# Designing a minibinder for a reactive intermediate/imine deaminase

The target is a reactive intermediate/imine deaminase from Bacteroidota.

Target sequence: MSNKIPYSPSLKTNDLLFISGQVGIDPAISKLKNESFESELRQVMDNLLTELKAHGLSFQDLVSTVIYLKDMKQYTELNNVYGSYFNGTYPTRTCIAVTDLPVGASVEISGIAQLK

Starting binder: SVEEEEEREWRELLEAITAAIKELKRSGGSEEAIERLENLRELVRASSPSAAAMLMYMFRRIMEEALS

Backbone model:
């Protein structure tokens, strides 16, 4: 089988790390954590953190996020859970509703981080 | 066409996952890796071909970990 994958999970420049959109799949079991929106979102945040840590970074180093939601009714819960990962300073953020997301996801988040 | 290529890659991905499961079971491979692959195969079956790149990346990571 051709194994060409037409994207990078992340891409490093001199100053920035660009992180591809993460969905709430638990990599230890290959399952979407969809018991609730909160559980799915926390898995998305965990997957973002995994990419950050692979480059020696933390959530404090995020400068921008884009959040894709299947349903804007989740916006208040998004703010509560997502916001709990930051202490005082937040990256810039775009949040939009979309028709569909891969693998049946309810939320997807991409990001840009400042390299140290 | 692009749709025909995506469907072919989709079928090839399912076949590759199935073959990897069979080989790991035959060779006494990790039960954890087998479970991850079985769940991945079901995730592929439940998804559309447009998610193939993400799912192929996940497959590669599981195999790298299982064979390291």
């Amino acid at each position: 089988m051709s194994n060409k994958i037409p994207y990078s999970p992340s891409l490093k420049t001199n100053d920035l790390l660009f992180i591809s959109g993460q969905v709430g799949i638990d990599p230890a079991i290959s399952k979407l954590k969809n018991e609730s929106f909160e559980s799915e979102l926390r898995q998305v945040m965990d997957n973002l953190l995994t990419e950050l840590k692979a480059h020696g970074l933390s959530f404090q180093d995020l400068v921008s996020t884009v959040i894709y939601l299947k349903d804007m009714k989740q916006y208040t819960e998004l703010n509560n859970v997502y916001g709990s990962y930051f202490n005082g300073t937040y990256p810039t953020r775009t949040c939009i509703a979309v028709t569909d997301l891969p693998v049946g996801a309810s939320v997807e988040i991409s990001g840009i981080a400042q390299l140290k | 066409s692009v749709e025909e290529e995506e469907e072919r890659e989709w079928r090839e991905l399912l076949e590759a996952i199935t073959a990897a499961i069979k080989e790991l079971k035959r060779s006494g491979g990790s039960e954890e890796a087998i479970e991850r692959l079985e769940n991945l195969r079901e995730l592929v079956r439940a998804s559309s071909p447009s998610a193939a790149a993400m799912l192929m990346y996940m497959f590669r990571r599981i195999m790298e970990e299982a064979l390291s």

All structures and outcomes here are computed predictions, and none has been checked by experiment.

## Step 1: Positions 39 and 47

The binder changes are N to L at position 39 and S to R at position 47. N39, in helix 2, hydrogen-bonds to the backbone of target I29 and lies against S30 and K31. Binder loop residue S47 grazes target V103.

Predicted affinity decreases sharply, so the starting design remains the incumbent, the best so far. The variant cannot be placed reliably on the target. Leucine's side chain cannot hydrogen-bond, a plausible cause, though the bulky arginine may contribute.

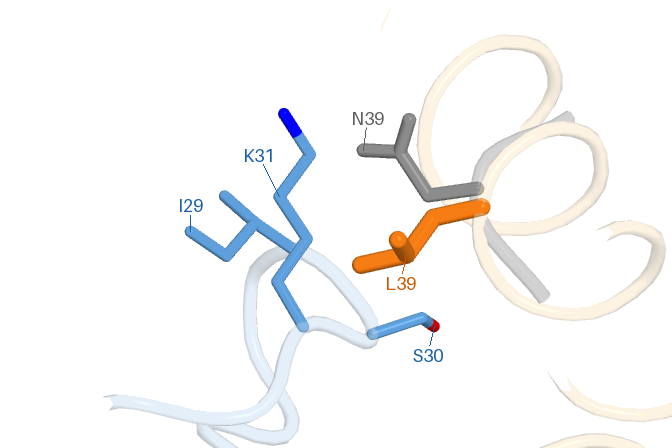
N to L at position 39, overlaid on the incumbent's pose, with the old side chain gray, the new one orange, and target I29, S30 and K31 blue. These views use one predicted model apiece and draw its polar contacts as dashes; only those that persist from model to model count as bonds in the text.

## Step 2: Positions 51 and 54

Helix 3 takes A to G at position 51 and M to L at position 54. A51 brushes target P102 and V103, while M54 nestles against both and V23.

Predicted binding is essentially unchanged, and the incumbent stays. G51 skims target P102, and L54 only grazes target Y7 and V23. Binder Y57 gains packing against Y7, perhaps offsetting leucine's shorter reach.

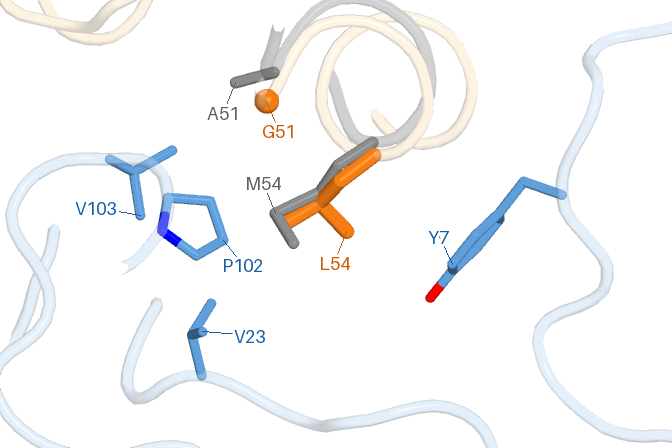
M to L at position 54 and A to G at position 51, with target Y7, V23, P102 and V103.

## Step 3: Positions 36 and 43

Helix 2 takes R to M at position 36 and L to T at position 43. R36 hydrogen-bonds to the backbone of target P27, rests on A28 and I29, and bonds through its own backbone to S30. L43 covers target I25.

This is a poorer predicted binder and is dropped. No dependable pose emerges. Methionine lacks arginine's side-chain hydrogen-bond donors, and threonine offers less hydrophobic surface than leucine; either could matter.

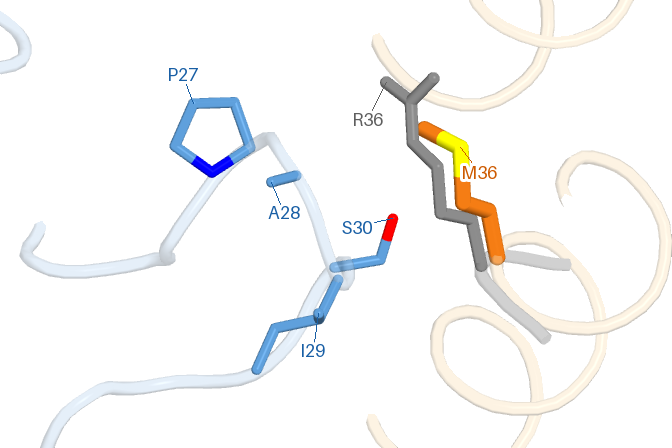
R to M at position 36, with target P27, A28, I29 and S30.

## Step 4: Positions 12, 13, 36 and 60

The changes are E to F at position 12, L to N at 13, R to Y at 36 and R to T at 60. E12, L13 and R60 lightly touch the target's N-terminal segment, while R36 grips its P27 loop.

Predicted binding is greatly reduced, and the incumbent holds. With the pose uncertain, losing R36 is one suspect; a polar residue at 13 might also destabilize helix 1.

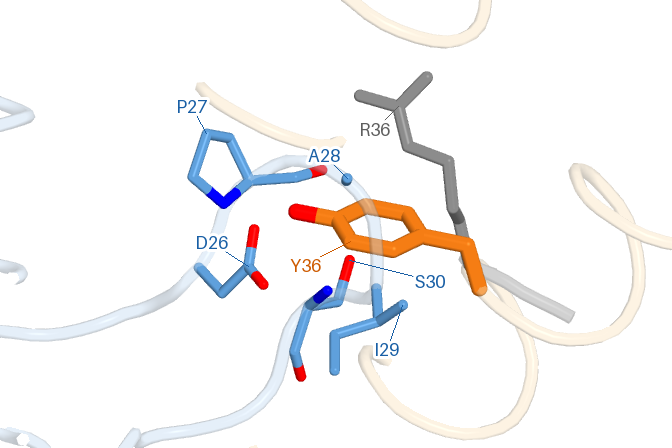
R to Y at position 36, overlaid on the incumbent's pose, with target D26 through S30.

## Step 5: Positions 53 and 56

Helix 3 takes A to P at position 53 and M to W at position 56. A53 sits against target P6 and Y7, and M56 just reaches target S2, K4 and I5.

Predicted affinity increases, making this the incumbent. P53 keeps the P6 contact, W56 packs against target K4 and I5, and binder E12 gains a salt bridge to K4. The broad indole ring probably suits isoleucine and lysine's hydrocarbon stem, but proline may share the credit.

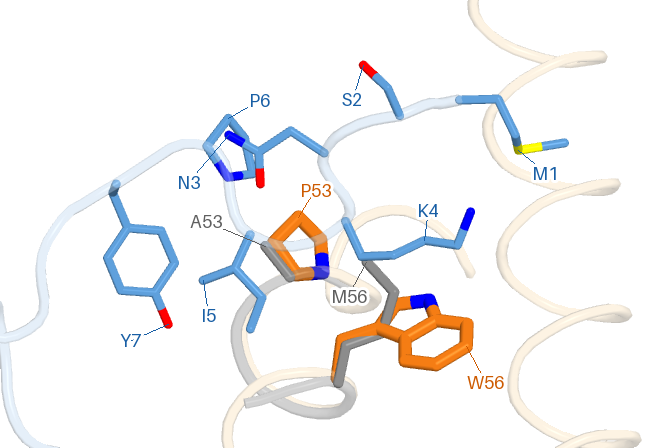
A to P at position 53 and M to W at position 56, with target M1 through Y7.

## Step 6: Positions 9, 12 and 40

This step combines E to R at position 9, E to F at 12 and L to Y at 40. E9 skims target M1, N3 and K4, E12 pairs with K4, and L40 brushes target S30.

The variant is a far poorer predicted binder and is discarded. Its placement is unresolved, but removing two negative charges and adding a positive one beside target K4 is likely unfavorable.

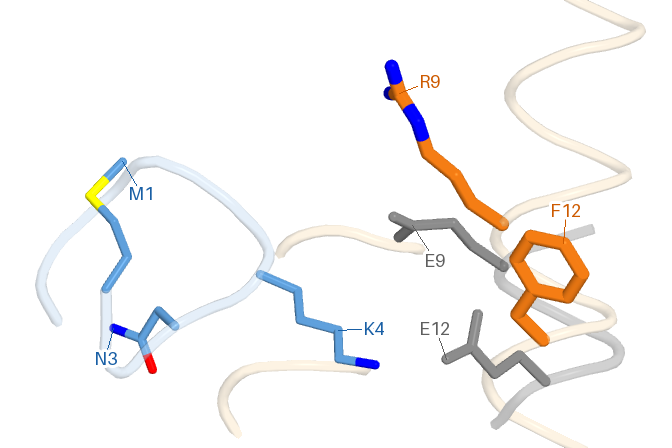
E to R at position 9 and E to F at position 12, with target M1, N3 and K4.

## Step 7: Positions 12, 51 and 53

The changes are E to D at position 12, A to S at 51 and P to L at 53. E12 bridges to target K4, A51 grazes target P102 and V103, and P53 meets target P6.

Predicted affinity decreases steeply, and nothing carries forward. S51 hydrogen-bonds to the backbone of target V103 and L53 retains P6, but D12 makes no lasting contact and W56 loses its packing. Aspartate may be too short to reach K4.

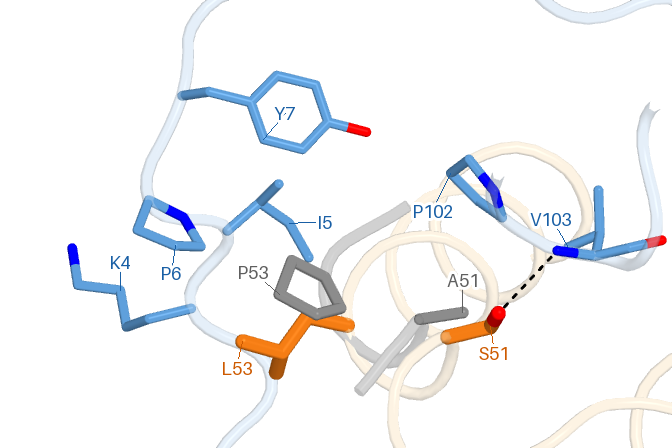
P to L at position 53 and A to S at position 51, with target K4 through Y7, P102 and V103.

## Step 8: Positions 48, 58, 60 and 64

Here the binder takes S to K at position 48, M to H at 58, R to Q at 60 and E to K at 64. S48 and E64 have no stable target partner. M58 lies against target I25 and S30, and R60 against target I5.

Predicted binding is improved, and all four changes enter the incumbent. From its loop, K48 forms a salt bridge with target D100. H58 keeps I25 and Q60 keeps I5, though binder M54 loses target V103. The new charge pair is a likely contributor, but it is not tested alone.

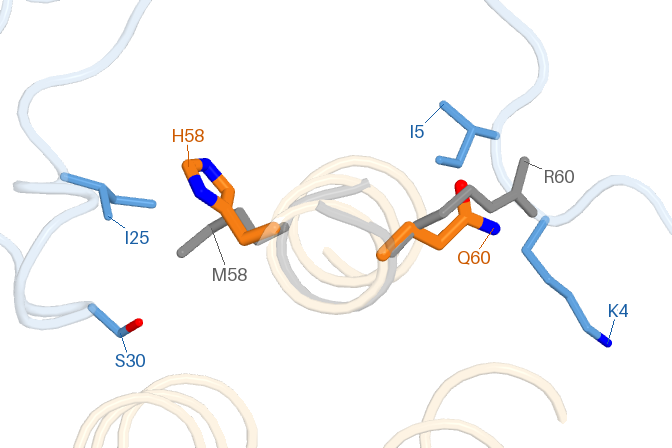
M to H at position 58 and R to Q at position 60, with target K4, I5, I25 and S30.

## Step 9: Positions 39, 40 and 56

The changes are N to E at position 39, L to H at 40 and W to D at 56. N39 bonds to the backbone of target I29, L40 skims target S30, and W56 covers target K4 and I5.

A large decrease in predicted affinity leaves the incumbent in place. No reliable complex emerges. Glutamate lacks asparagine's amide donor and aspartate lacks tryptophan's surface, so two separate patches may suffer.

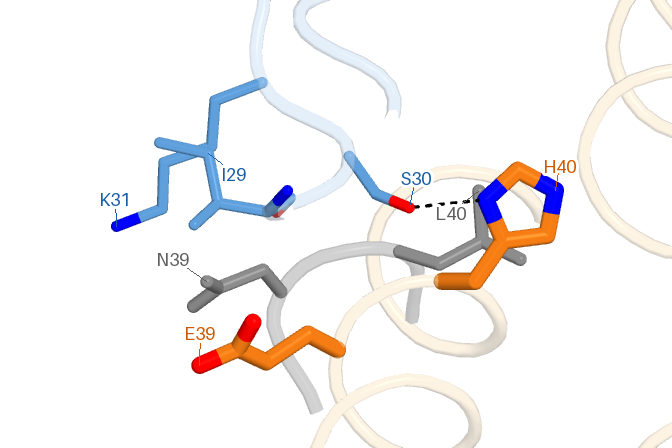
N to E at position 39 and L to H at position 40, with target I29, S30 and K31.

## Step 10: Positions 39, 43 and 48

This step joins N to D at position 39, L to R at 43 and K to F at 48. The old residues supply, respectively, the hydrogen bond to target I29, packing against I25 and the salt bridge to D100.

Predicted binding is much reduced, and the variant is set aside. Its pose is uncertain, but each replacement seems mismatched: no donor for the backbone, a charge against a hydrophobic residue, and no counter-charge for the aspartate.

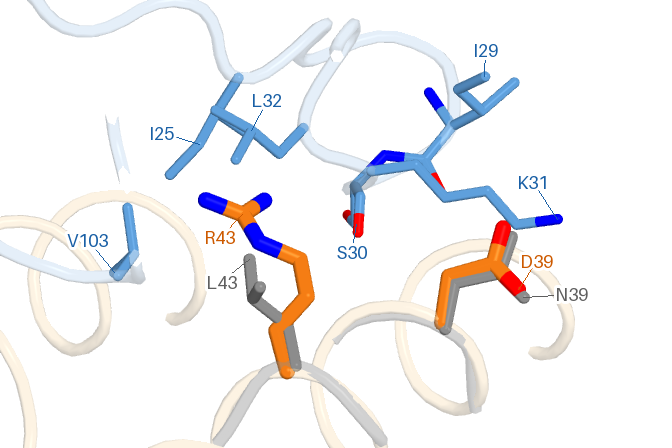
N to D at position 39 and L to R at position 43, overlaid on the incumbent's pose, with target I25, I29 through L32, and V103.

## Step 11: Positions 56 and 61

Helix 3 takes W to I at position 56 and R to E at position 61. W56 rests on target K4 and I5, and R61 on target P27.

The result is a poorer predicted binder, so the incumbent stays. I56 holds only I5, E61 has no steady partner, and binder E9 loses a salt bridge it has acquired with K4. Both replacements may lack the necessary reach.

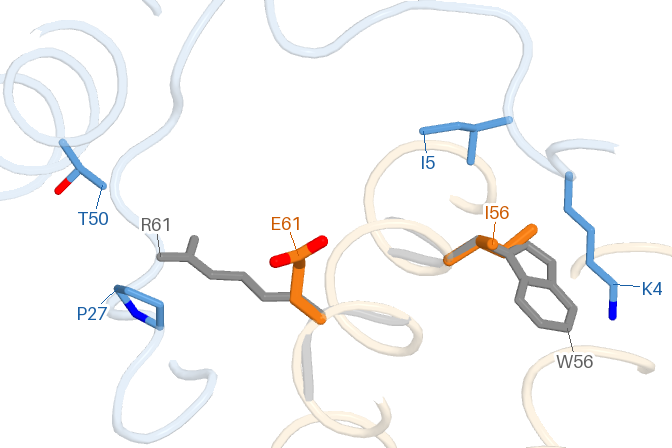
W to I at position 56 and R to E at position 61, with target K4, I5, P27 and T50.

## Step 12: Positions 43, 48 and 53

The changes are L to M at position 43, K to N at 48 and P to W at 53. The old residues contact target I25, D100 and P6, respectively.

Predicted affinity decreases greatly, and none is kept. M43 spreads across target I25, K31 and V103, and binder Y57 gains a hydrogen bond to target E51. However, N48 and W53 disengage, and target K4 loses binder E9, E12 and W56. These losses probably outweigh the gains.

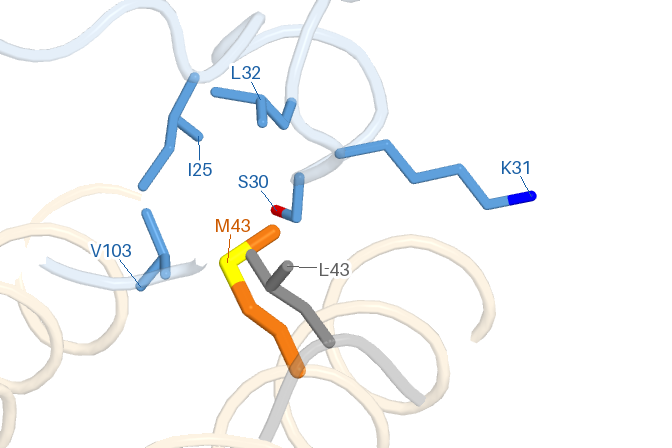
L to M at position 43, with target I25, S30, K31, L32 and V103.

## Step 13: Positions 36, 54, 55 and 61

The binder takes R to K at position 36, M to G at 54, L to F at 55 and R to Y at 61. R36 and R61 engage the target's P27 loop, M54 meets target V23 and P102, and L55 meets target V103.

This much poorer predicted binder is rejected. It has no trustworthy pose. Glycine removes hydrophobic packing and may weaken the helix, while lysine may not reproduce arginine's hydrogen-bond geometry.

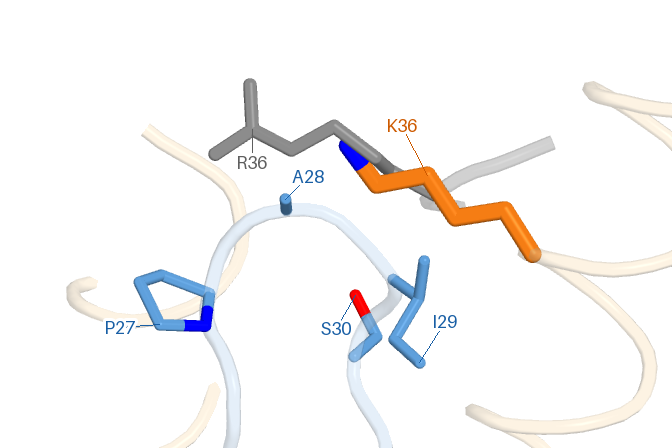
R to K at position 36, with target P27 through S30.

## Step 14: Positions 51 and 54

The changes are A to K at position 51 and M to Q at position 54. A51 lightly touches target P102 and V103; M54 presses against target V23 and P102.

Predicted binding is sharply reduced, and the incumbent remains. The variant cannot be positioned confidently. Charged and polar groups probably suit this hydrophobic patch badly, which fits the tolerance of glycine and leucine in step 2.

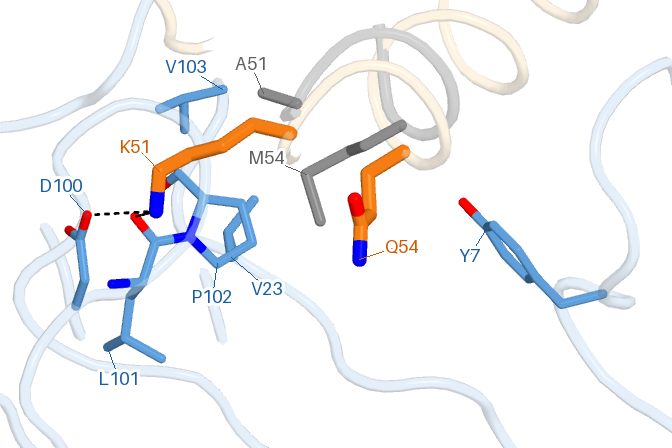
M to Q at position 54 and A to K at position 51, with target Y7, V23 and D100 through V103.

## Step 15: Positions 8, 18 and 44

This step combines R to K at position 8, T to N at 18 and V to A at 44. None of the old residues consistently touches the target.

The variant is a better predicted binder and becomes the incumbent. The new residues make no steady contact either, but binder R36, L40 and M54 gain packing against target I29, S30 and V103, respectively. The helices may settle differently, though the contacts do not reveal why.

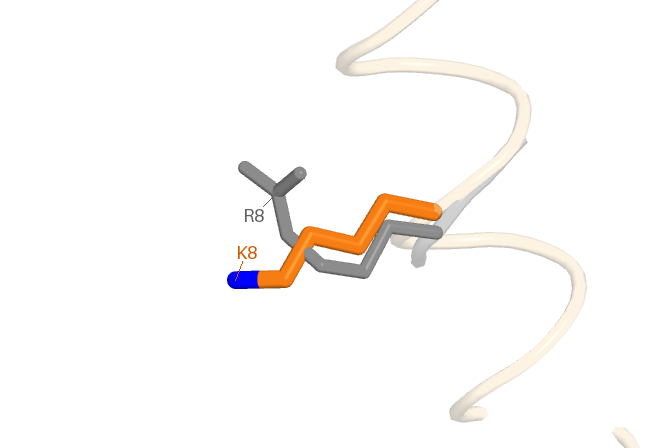
R to K at position 8, with no target residue near enough to draw.

## Step 16: Positions 43 and 56

The changes are L to M at position 43 and W to E at position 56. L43 now touches target I25 and V103, while W56 covers target K4 and I5.

Predicted affinity decreases substantially, and the incumbent stands. M43 adds target S30 and K31, and E56 still meets K4 and I5. Yet binder E9 loses K4, and R36 loses its backbone bond to S30. E56 might compete with E9 for the lysine while shielding I5 poorly.

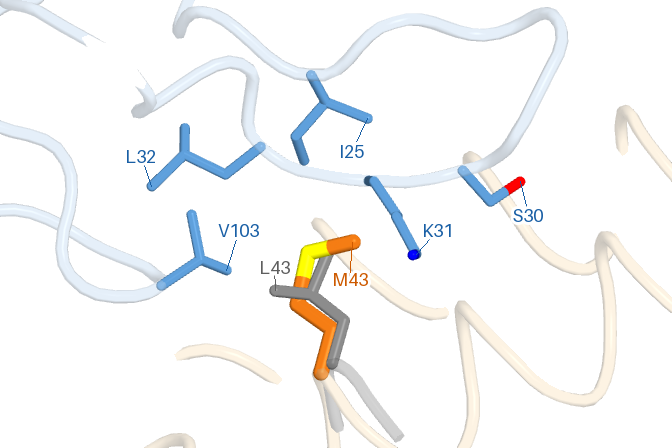
L to M at position 43, beside target I25, S30 through L32, and V103.

## Step 17: Positions 56 and 60

W to M at position 56 and Q to R at position 60 restore two starting residues. W56 lies against target K4 and I5, and Q60 against I5.

Predicted binding is reduced, so neither change is kept. M56 retains only I5, R60 grazes target S2 and N3, and binder E9 and E12 both lose their salt bridges. Tryptophan may help position target K4, and arginine's charge may also disturb it.

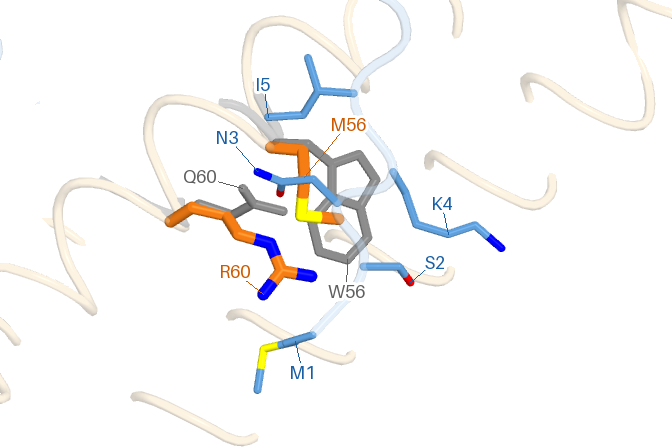
W to M at position 56 and Q to R at position 60, with target M1 through I5.

## What this target wants from a binder

The best design carries the changes from steps 5, 8 and 15. It is a far better predicted binder than the start, with a confidently modelled interface.

Final binder: SVEEEEEKEWRELLEAINAAIKELKRSGGSEEAIERLENLRELARASKPSAAPMLWYHFQRIMKEALS

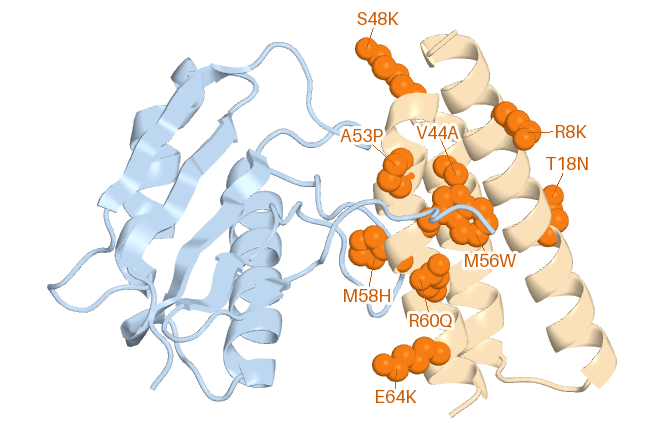
The final complex, with the target pale blue, the binder pale orange and side chains that differ from the start as orange spheres.

Because changes always come in groups, preferences at single positions are inferences. At the target's N-terminal segment, the predictions favor glutamates at binder positions 9 and 12 to pair with target K4, and tryptophan at 56 to cover K4 and I5. Compact P53 meets target P6, while Y57 and Q60 add packing against I5.

Along target I25 through K31, they favor hydrogen-bond donors, binder R36 and N39, supported by leucines at 40 and 43 and by H58 and R61. Against target V23, P102 and V103, they favor hydrophobic side chains at binder 54 and 55 and a small one at 51, with lysine at 48 reaching target D100.

The predictions argue against replacing the donors at 36 and 39, putting polar groups at 43 or 54, enlarging 53, shrinking 56, or removing the charge partners of target K4 and D100, even when new contacts appear elsewhere.